# Nanobody variants against a Streptomyces nickel-type superoxide dismutase maturation protease

Target: MTEHGREPRALLGIAEVSGPSMYPTLRQGDQLLVHYHAPVRVGDIAVLKHPLQQDLLIVKRLVERRDGGWWVLGDNPGAEGDSRVFGAVPGELVLGRVRARYRPRAGDQRSVAGAVAWAFSALRPVLSDRSVSRRLRAR

Starting nanobody, numbered sequentially: QVQLVESGGGLVQAGGSLRLSCAASGSDFSKYGIGWYRQAPGKQRELVAAISVRGKALYADSVKGRFTLSRDNAKNTVYLQMNSLKPEDTAVYYCNVKDRKSYWGQGTQVTVSS

In silico complex, binder last:
Amino acid sequence: MTEHGREPRALLGIAEVSGPSMYPTLRQGDQLLVHYHAPVRVGDIAVLKHPLQQDLLIVKRLVERRDGGWWVLGDNPGAEGDSRVFGAVPGELVLGRVRARYRPRAGDQRSVAGAVAWAFSALRPVLSDRSVSRRLRAR
Amino acid sequence: QVQLVESGGGLVQAGGSLRLSCAASGSDFSKYGIGWYRQAPGKQRELVAAISVRGKALYADSVKGRFTLSRDNAKNTVYLQMNSLKPEDTAVYYCNVKDRKSYWGQGTQVTVSS
Repeated sequence: MTEHGREPRALLGIAEVSGPSMYPTLRQGDQLLVHYHAPVRVGDIAVLKHPLQQDLLIVKRLVERRDGGWWVLGDNPGAEGDSRVFGAVPGELVLGRVRARYRPRAGDQRSVAGAVAWAFSALRPVLSDRSVSRRLRAR
Repeated sequence: QVQLVESGGGLVQAGGSLRLSCAASGSDFSKYGIGWYRQAPGKQRELVAAISVRGKALYADSVKGRFTLSRDNAKNTVYLQMNSLKPEDTAVYYCNVKDRKSYWGQGTQVTVSS
């Protein structure tokens, strides 16, 4: 029995983005609302266990079903460390779907316009995007 | 048709070293990531190491520090240097090209005696 294979309830959690692989969609320091055990489909951004490094979690876009698992790619065109290196990820390693991202304010901003701009951009839903998946498959 | 030939396996005592090679015909390795997998009797095939197009290698935690993956694009060959071998490394080792199709060779047996 694995803790991940028999979790019966939907759980929410927070994960922090580290590294540039999902730029521009997600940036270093973004806080992600993760819906664990949620059903996933092509176009979703998901949190996965890295297939080579047992305790490492990664965030990638689900691009297509392949070989009984998921072909996952980073949104950043220059990124490495996705299925082009480690191949399709078994579904058991897909832990949850990213629902939203919170982007902390970058610095102390004294202008009202700067504070207003930040407030409109700080919290955004992360929606499925099949067009991104299609573009990533083409590259 | 892509053909992959793994070689370099054999019998070695614990603590010993082996160097596996993976050579391809019909494909240009420089354009693809390459992975090494292993399958021990009664176990599922597991990814052991992978190297990106740009030459960045990643390793499973169980082999990190002991195995080194490198590529020689001029020879269209990938090498897995395996040091400090343990009996639990005993398996058939396969290389695999990371493109739209999965291509597998017949594998090379590595046996580590205690």

Every structure and binding outcome here is computed; none comes from measurement.

## L58F

Q: The binder's Leu58, in CDR2, only grazes the target's His50, Leu52 and Val85. Is predicted binding up, down or flat after L58F?

A: Up. Phe58 rests against the target's Gly81 and Val85, and binder Ser52 gains packing with target Glu80. The larger ring probably fills space that leucine leaves open. This variant becomes the parent, the best design so far and the base for further changes.

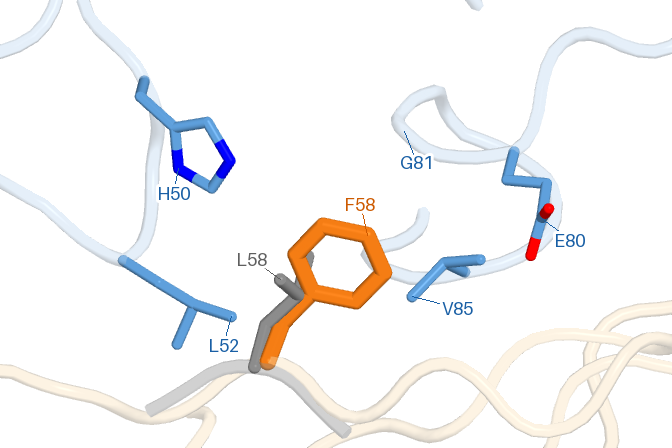
L58F, with the old side chain gray, the new one orange, and target residues including Gly81 and Val85 blue. Here and below, any dashes link polar atoms that lie close in one sampled model; only those that persist from model to model count as bonds in the text.

## R54Y

Q: In CDR2, Arg54 lies against the target's Gly78 and Glu80 and hydrogen-bonds to the Gly78 backbone. Is the R54Y variant predicted to bind more strongly?

A: No, it appears to bind far more weakly, and no reliable pose emerges. Tyrosine lacks the positive charge that likely suits acidic Glu80. The parent stays.

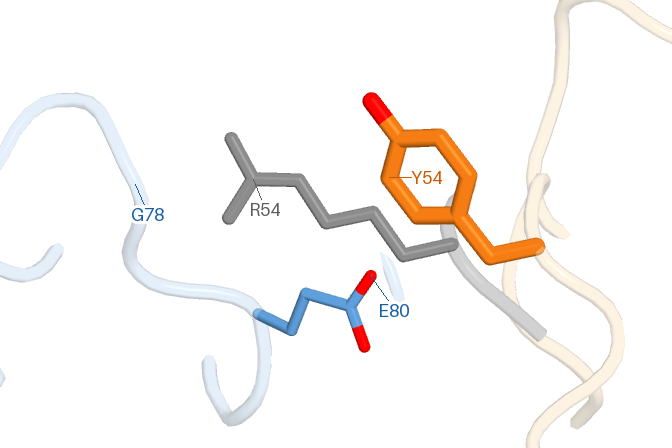
R54Y beside the target's Gly78 and Glu80.

## S52H/F58H

Q: The binder's Ser52 hydrogen-bonds to target Glu80, while Phe58 contacts target Gly81 and Val85. How does S52H/F58H, in CDR2, look for predicted binding?

A: Poor; it deteriorates sharply, leaving the pose uncertain. Histidine may crowd position 52 or be too polar at 58, but these effects cannot be separated. Neither change is kept.

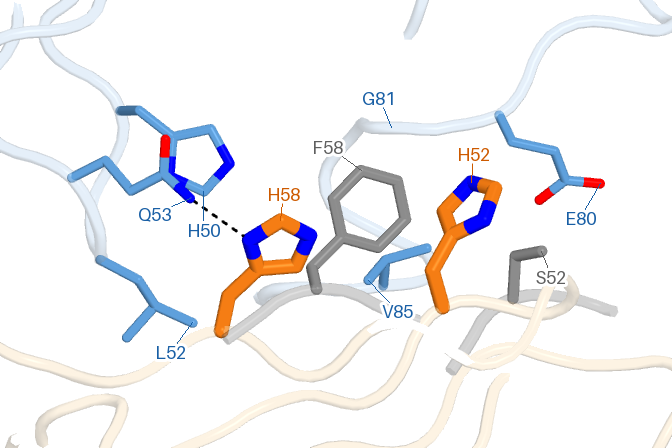
S52H/F58H near the target's Glu80, Gly81 and Val85.

## R54N/Y59L

Q: Arg54 engages the target's Gly78 and Glu80, and Tyr59, also in CDR2, brushes target Leu52 and Gln53. Suppose someone swapped in R54N/Y59L. Would that be a predicted upgrade?

A: No, a downgrade, without a dependable pose. Short, neutral asparagine may serve Glu80 poorly, though Y59L could also contribute. Both are dropped.

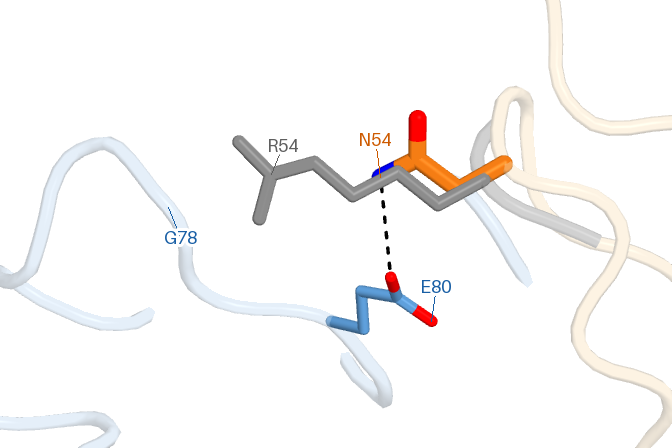
R54N beside the target's Gly78 and Glu80.

## A50Y

Q: The binder's Ala50, in CDR2, sits against target Val85. Does A50Y make this a better binder in the predictions?

A: No, a much worse one, which cannot be placed with confidence. A spot that fits a methyl group probably has no room for an aromatic ring. Alanine stays.

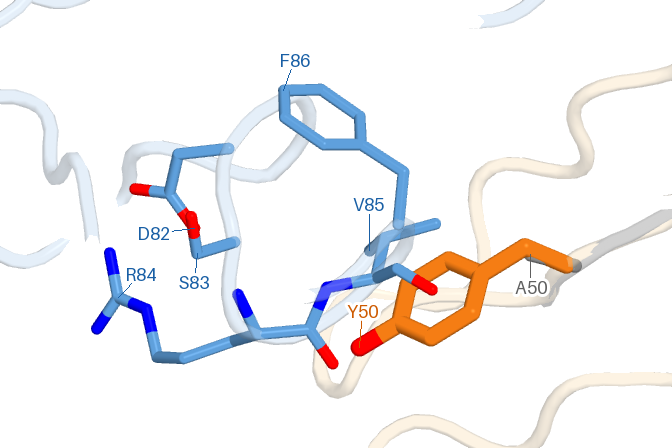
A50Y laid onto the parent's pose, near the target's Val85 and Phe86.

## F58I/R100A

Q: Phe58 touches the target's Gly81 and Val85. In CDR3, Arg100 hydrogen-bonds through its backbone to target Arg66, and also bonds to the backbone of target Arg137. With F58I/R100A, would the modelled binder hold on more firmly?

A: No, less firmly. Ile58 meets target Leu52 and Val85, while Ala100 keeps the Arg66 bond but loses Arg137. Binder Ser52 also stops packing against Glu80. Either change could be responsible, and the parent stands.

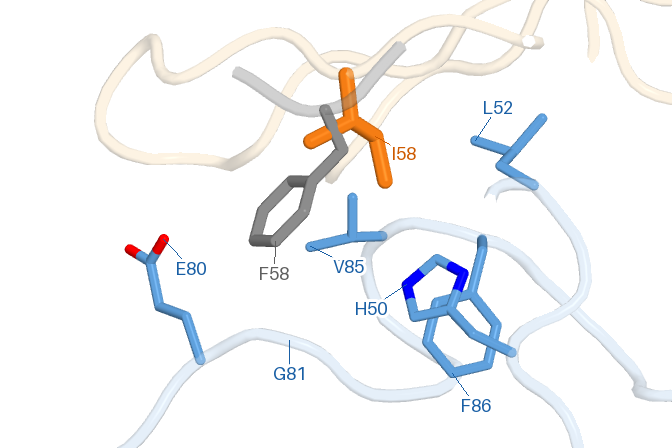
F58I near the target's Leu52, Gly81 and Val85.

## S102T

Q: In the parent, Ser102 of CDR3 makes no lasting contact with the target. Up, down or flat: predicted binding after S102T?

A: Up. Thr102 hydrogen-bonds to the target's Arg66 and Asp67, perhaps because its branched side chain steadies the hydroxyl. Binder Lys98 also trades packing against target Arg84 for a hydrogen bond to the Val85 backbone. The new parent carries L58F/S102T.

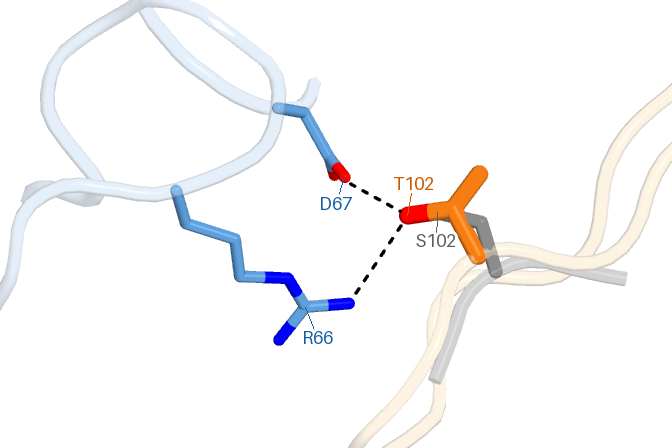
S102T beside the target's Arg66 and Asp67.

## R54Y/K101L

Q: Arg54 now leans on target Glu80, and Lys101 in CDR3 just reaches target Arg66. Is R54Y/K101L predicted to bind more strongly?

A: No, it appears far weaker, with no trustworthy pose. R54Y alone does similar damage in an earlier parent, so it may account for this result. Neither change is adopted.

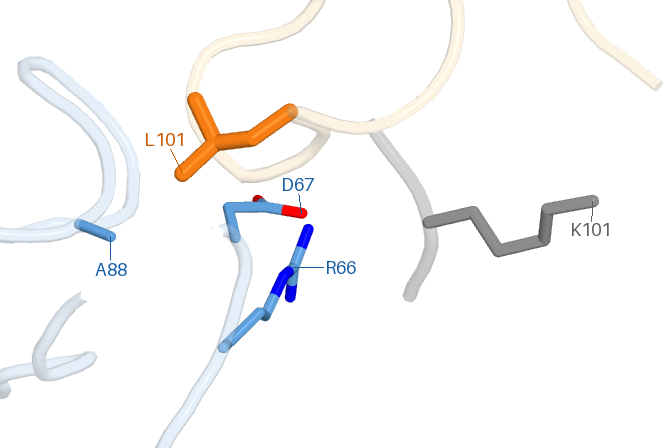
K101L laid onto the parent's pose, near the target's Arg66, Asp67 and Ala88.

## K101L

Q: The binder's Lys101 has only that glancing contact with target Arg66. How does K101L alone look for predicted binding?

A: Poor; binding deteriorates, and the pose shifts. Leu101 nestles against the target's Gly68, Ala88, Val89 and Pro90 and forms a backbone hydrogen bond with Asp67. Binder Ala60, Lys98 and Asp99 gain contacts too, but Ala50 leaves target Val85 and Ser52 leaves target Glu80. The new hydrophobic contacts seem to come at the expense of CDR2's hold. Lysine stays.

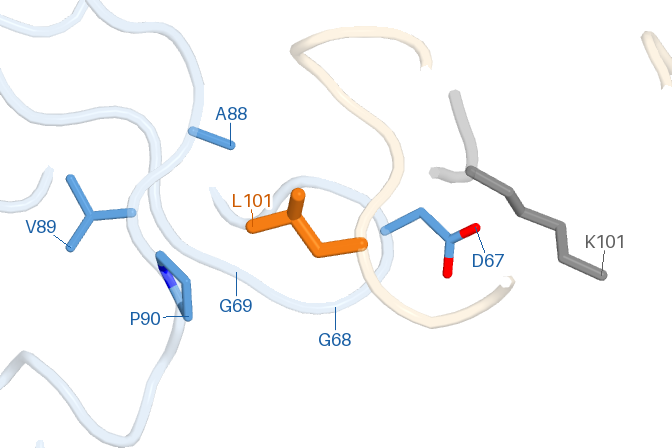
K101L with the parent laid onto the new pose, near the target's Asp67, Ala88, Val89 and Pro90.

## V53S

Q: The binder's Val53, in CDR2, has no consistent target contact. Would swapping in V53S be a predicted upgrade?

A: No, more of a wash. Serine makes no stable contact either, which may explain the tolerance, although binder Asp61 loses a backbone hydrogen bond with target Leu52. The parent keeps valine.

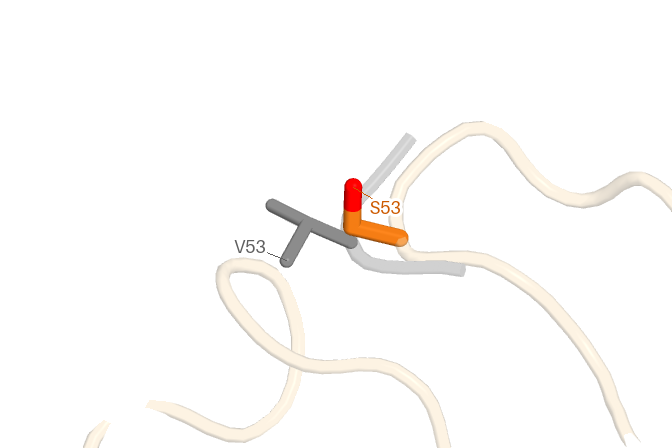
V53S, with no target residue close enough to draw.

## R54Y/K98G

Q: Arg54 contacts target Glu80. Lys98, in CDR3, lies along the target's Trp71, Val85, Phe86 and Gly87 and hydrogen-bonds to the Val85 backbone. Does R54Y/K98G make a better predicted binder?

A: No, a far worse one, with an unresolved pose. Glycine has no side chain to cover that patch, but R54Y obscures its individual cost. The parent is unchanged.

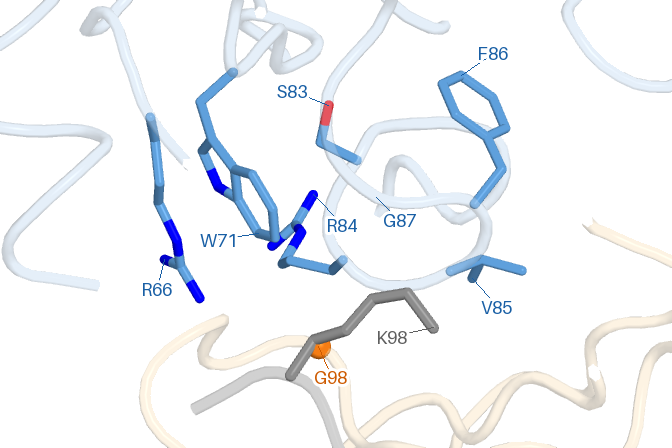
K98G laid onto the parent's pose, near the target's Trp71, Val85, Phe86 and Gly87.

## F58M/K98R

Q: Phe58 rests on the target's Gly81 and Val85, and Lys98 spans target Trp71 and Val85 through Gly87. Had the parent carried F58M/K98R, would it be expected to hold on more firmly?

A: Yes, more firmly. Met58 settles against target His50. Arg98 keeps lysine's contacts, adding packing with target Arg84 and a hydrogen bond to the Phe86 backbone. Its broad guanidinium group plausibly suits this loop's backbone carbonyls, though neither change can be credited alone.

Binder Thr102 now packs against target Asp67 but loses its bond to Arg66. Binder Ser52's packing with Glu80 and Asp61's backbone bond with Leu52 also disappear. The parent becomes L58M/K98R/S102T.

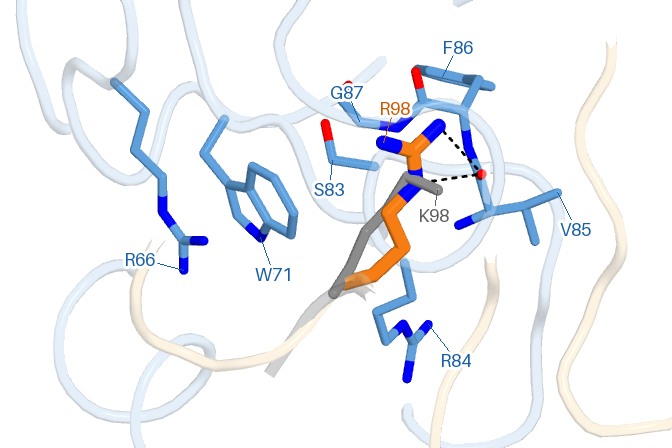
K98R beside the target's Trp71, Arg84, Val85, Phe86 and Gly87.

## A57V

Q: The binder's Ala57, in CDR2, makes no persistent target contact. Is predicted binding up, down or flat after A57V?

A: Down, by a lot. Val57 also stays clear of the target, and distant binder Thr102 loses its packing with target Asp67. The contacts do not explain so large a drop. Alanine is retained.

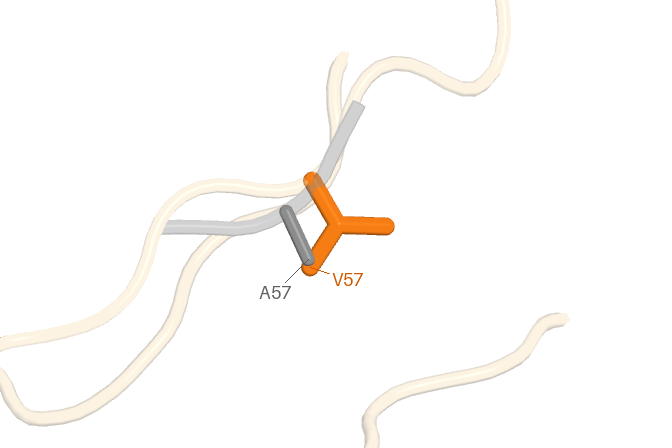
A57V, with no target residue within drawing range.

## T102R

Q: In CDR3, Thr102 sits against target Asp67. Is T102R predicted to bind more strongly?

A: No, it appears much weaker, and no convincing pose is found. Arginine could in principle pair with Asp67, but it may be too long here or be repelled by target Arg66. Threonine stays.

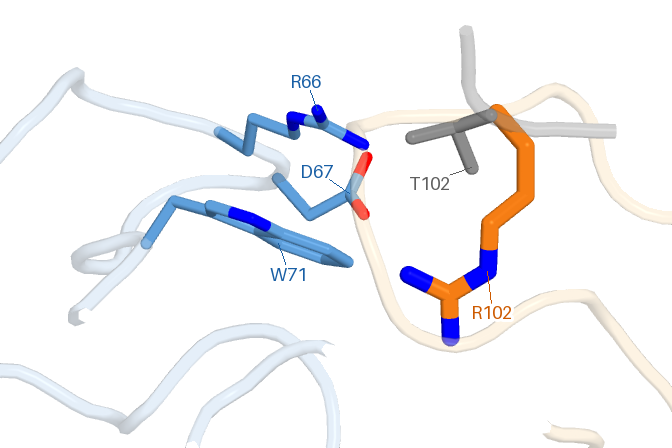
T102R laid onto the parent's pose, near the target's Arg66, Asp67 and Trp71.

## R54Y/R98G

Q: Arg54 forms a salt bridge with target Glu80. Arg98 covers target Trp71 and Arg84 through Gly87, bonding to the Val85 and Phe86 backbones. How does R54Y/R98G look for predicted binding?

A: Poor; it falls steeply, and the pose is undetermined. Removing both arginines probably weakens both CDRs' hold, though R98G's share is unknown. The parent stands.

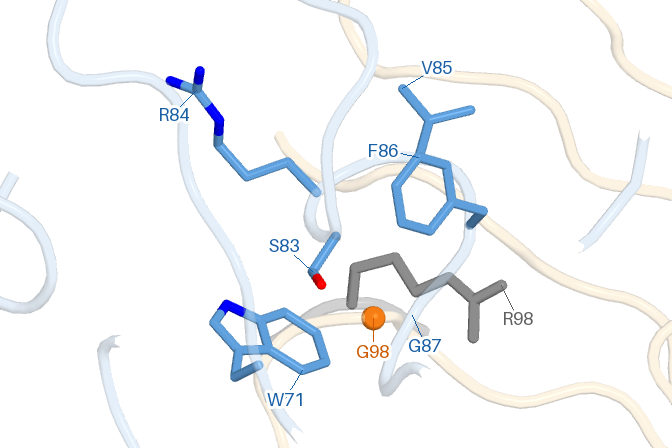
R98G laid onto the parent's pose, near the target's Trp71 and Arg84 through Gly87.

## What this target wants

The best design, L58M/K98R/S102T, is predicted to bind far better than the start, with moderate confidence in its interface.

Final sequence: QVQLVESGGGLVQAGGSLRLSCAASGSDFSKYGIGWYRQAPGKQRELVAAISVRGKAMYADSVKGRFTLSRDNAKNTVYLQMNSLKPEDTAVYYCNVRDRKTYWGQGTQVTVSS

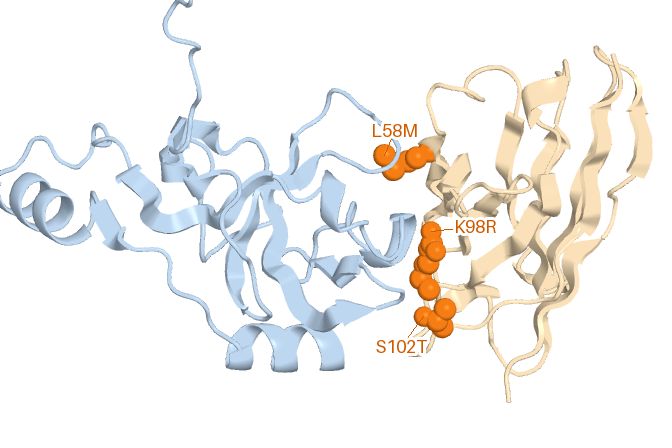
The final complex, with the target pale blue, the binder pale orange, and side chains differing from the start as orange spheres.

In CDR3, the predictions favor a long, basic side chain at binder position 98, covering target Trp71 and Arg84 through Gly87, and a compact threonine at 102 beside target Asp67. Binder Asp99 and Arg100 offer backbone hydrogen bonds to target Arg66, and Arg100 also reaches Arg137.

In CDR2, they favor arginine at 54 for target Glu80, small alanine at 50 against Val85, and a sizeable hydrophobic residue at 58: phenylalanine, or methionine alongside Arg98. The binder's framework Leu47 adds nonpolar contact with target Leu52 and Phe86.

They disfavor tyrosine at binder positions 50 and 54, arginine at 102, leucine at 101 despite its added contacts, and valine at 57 despite its lack of target contact.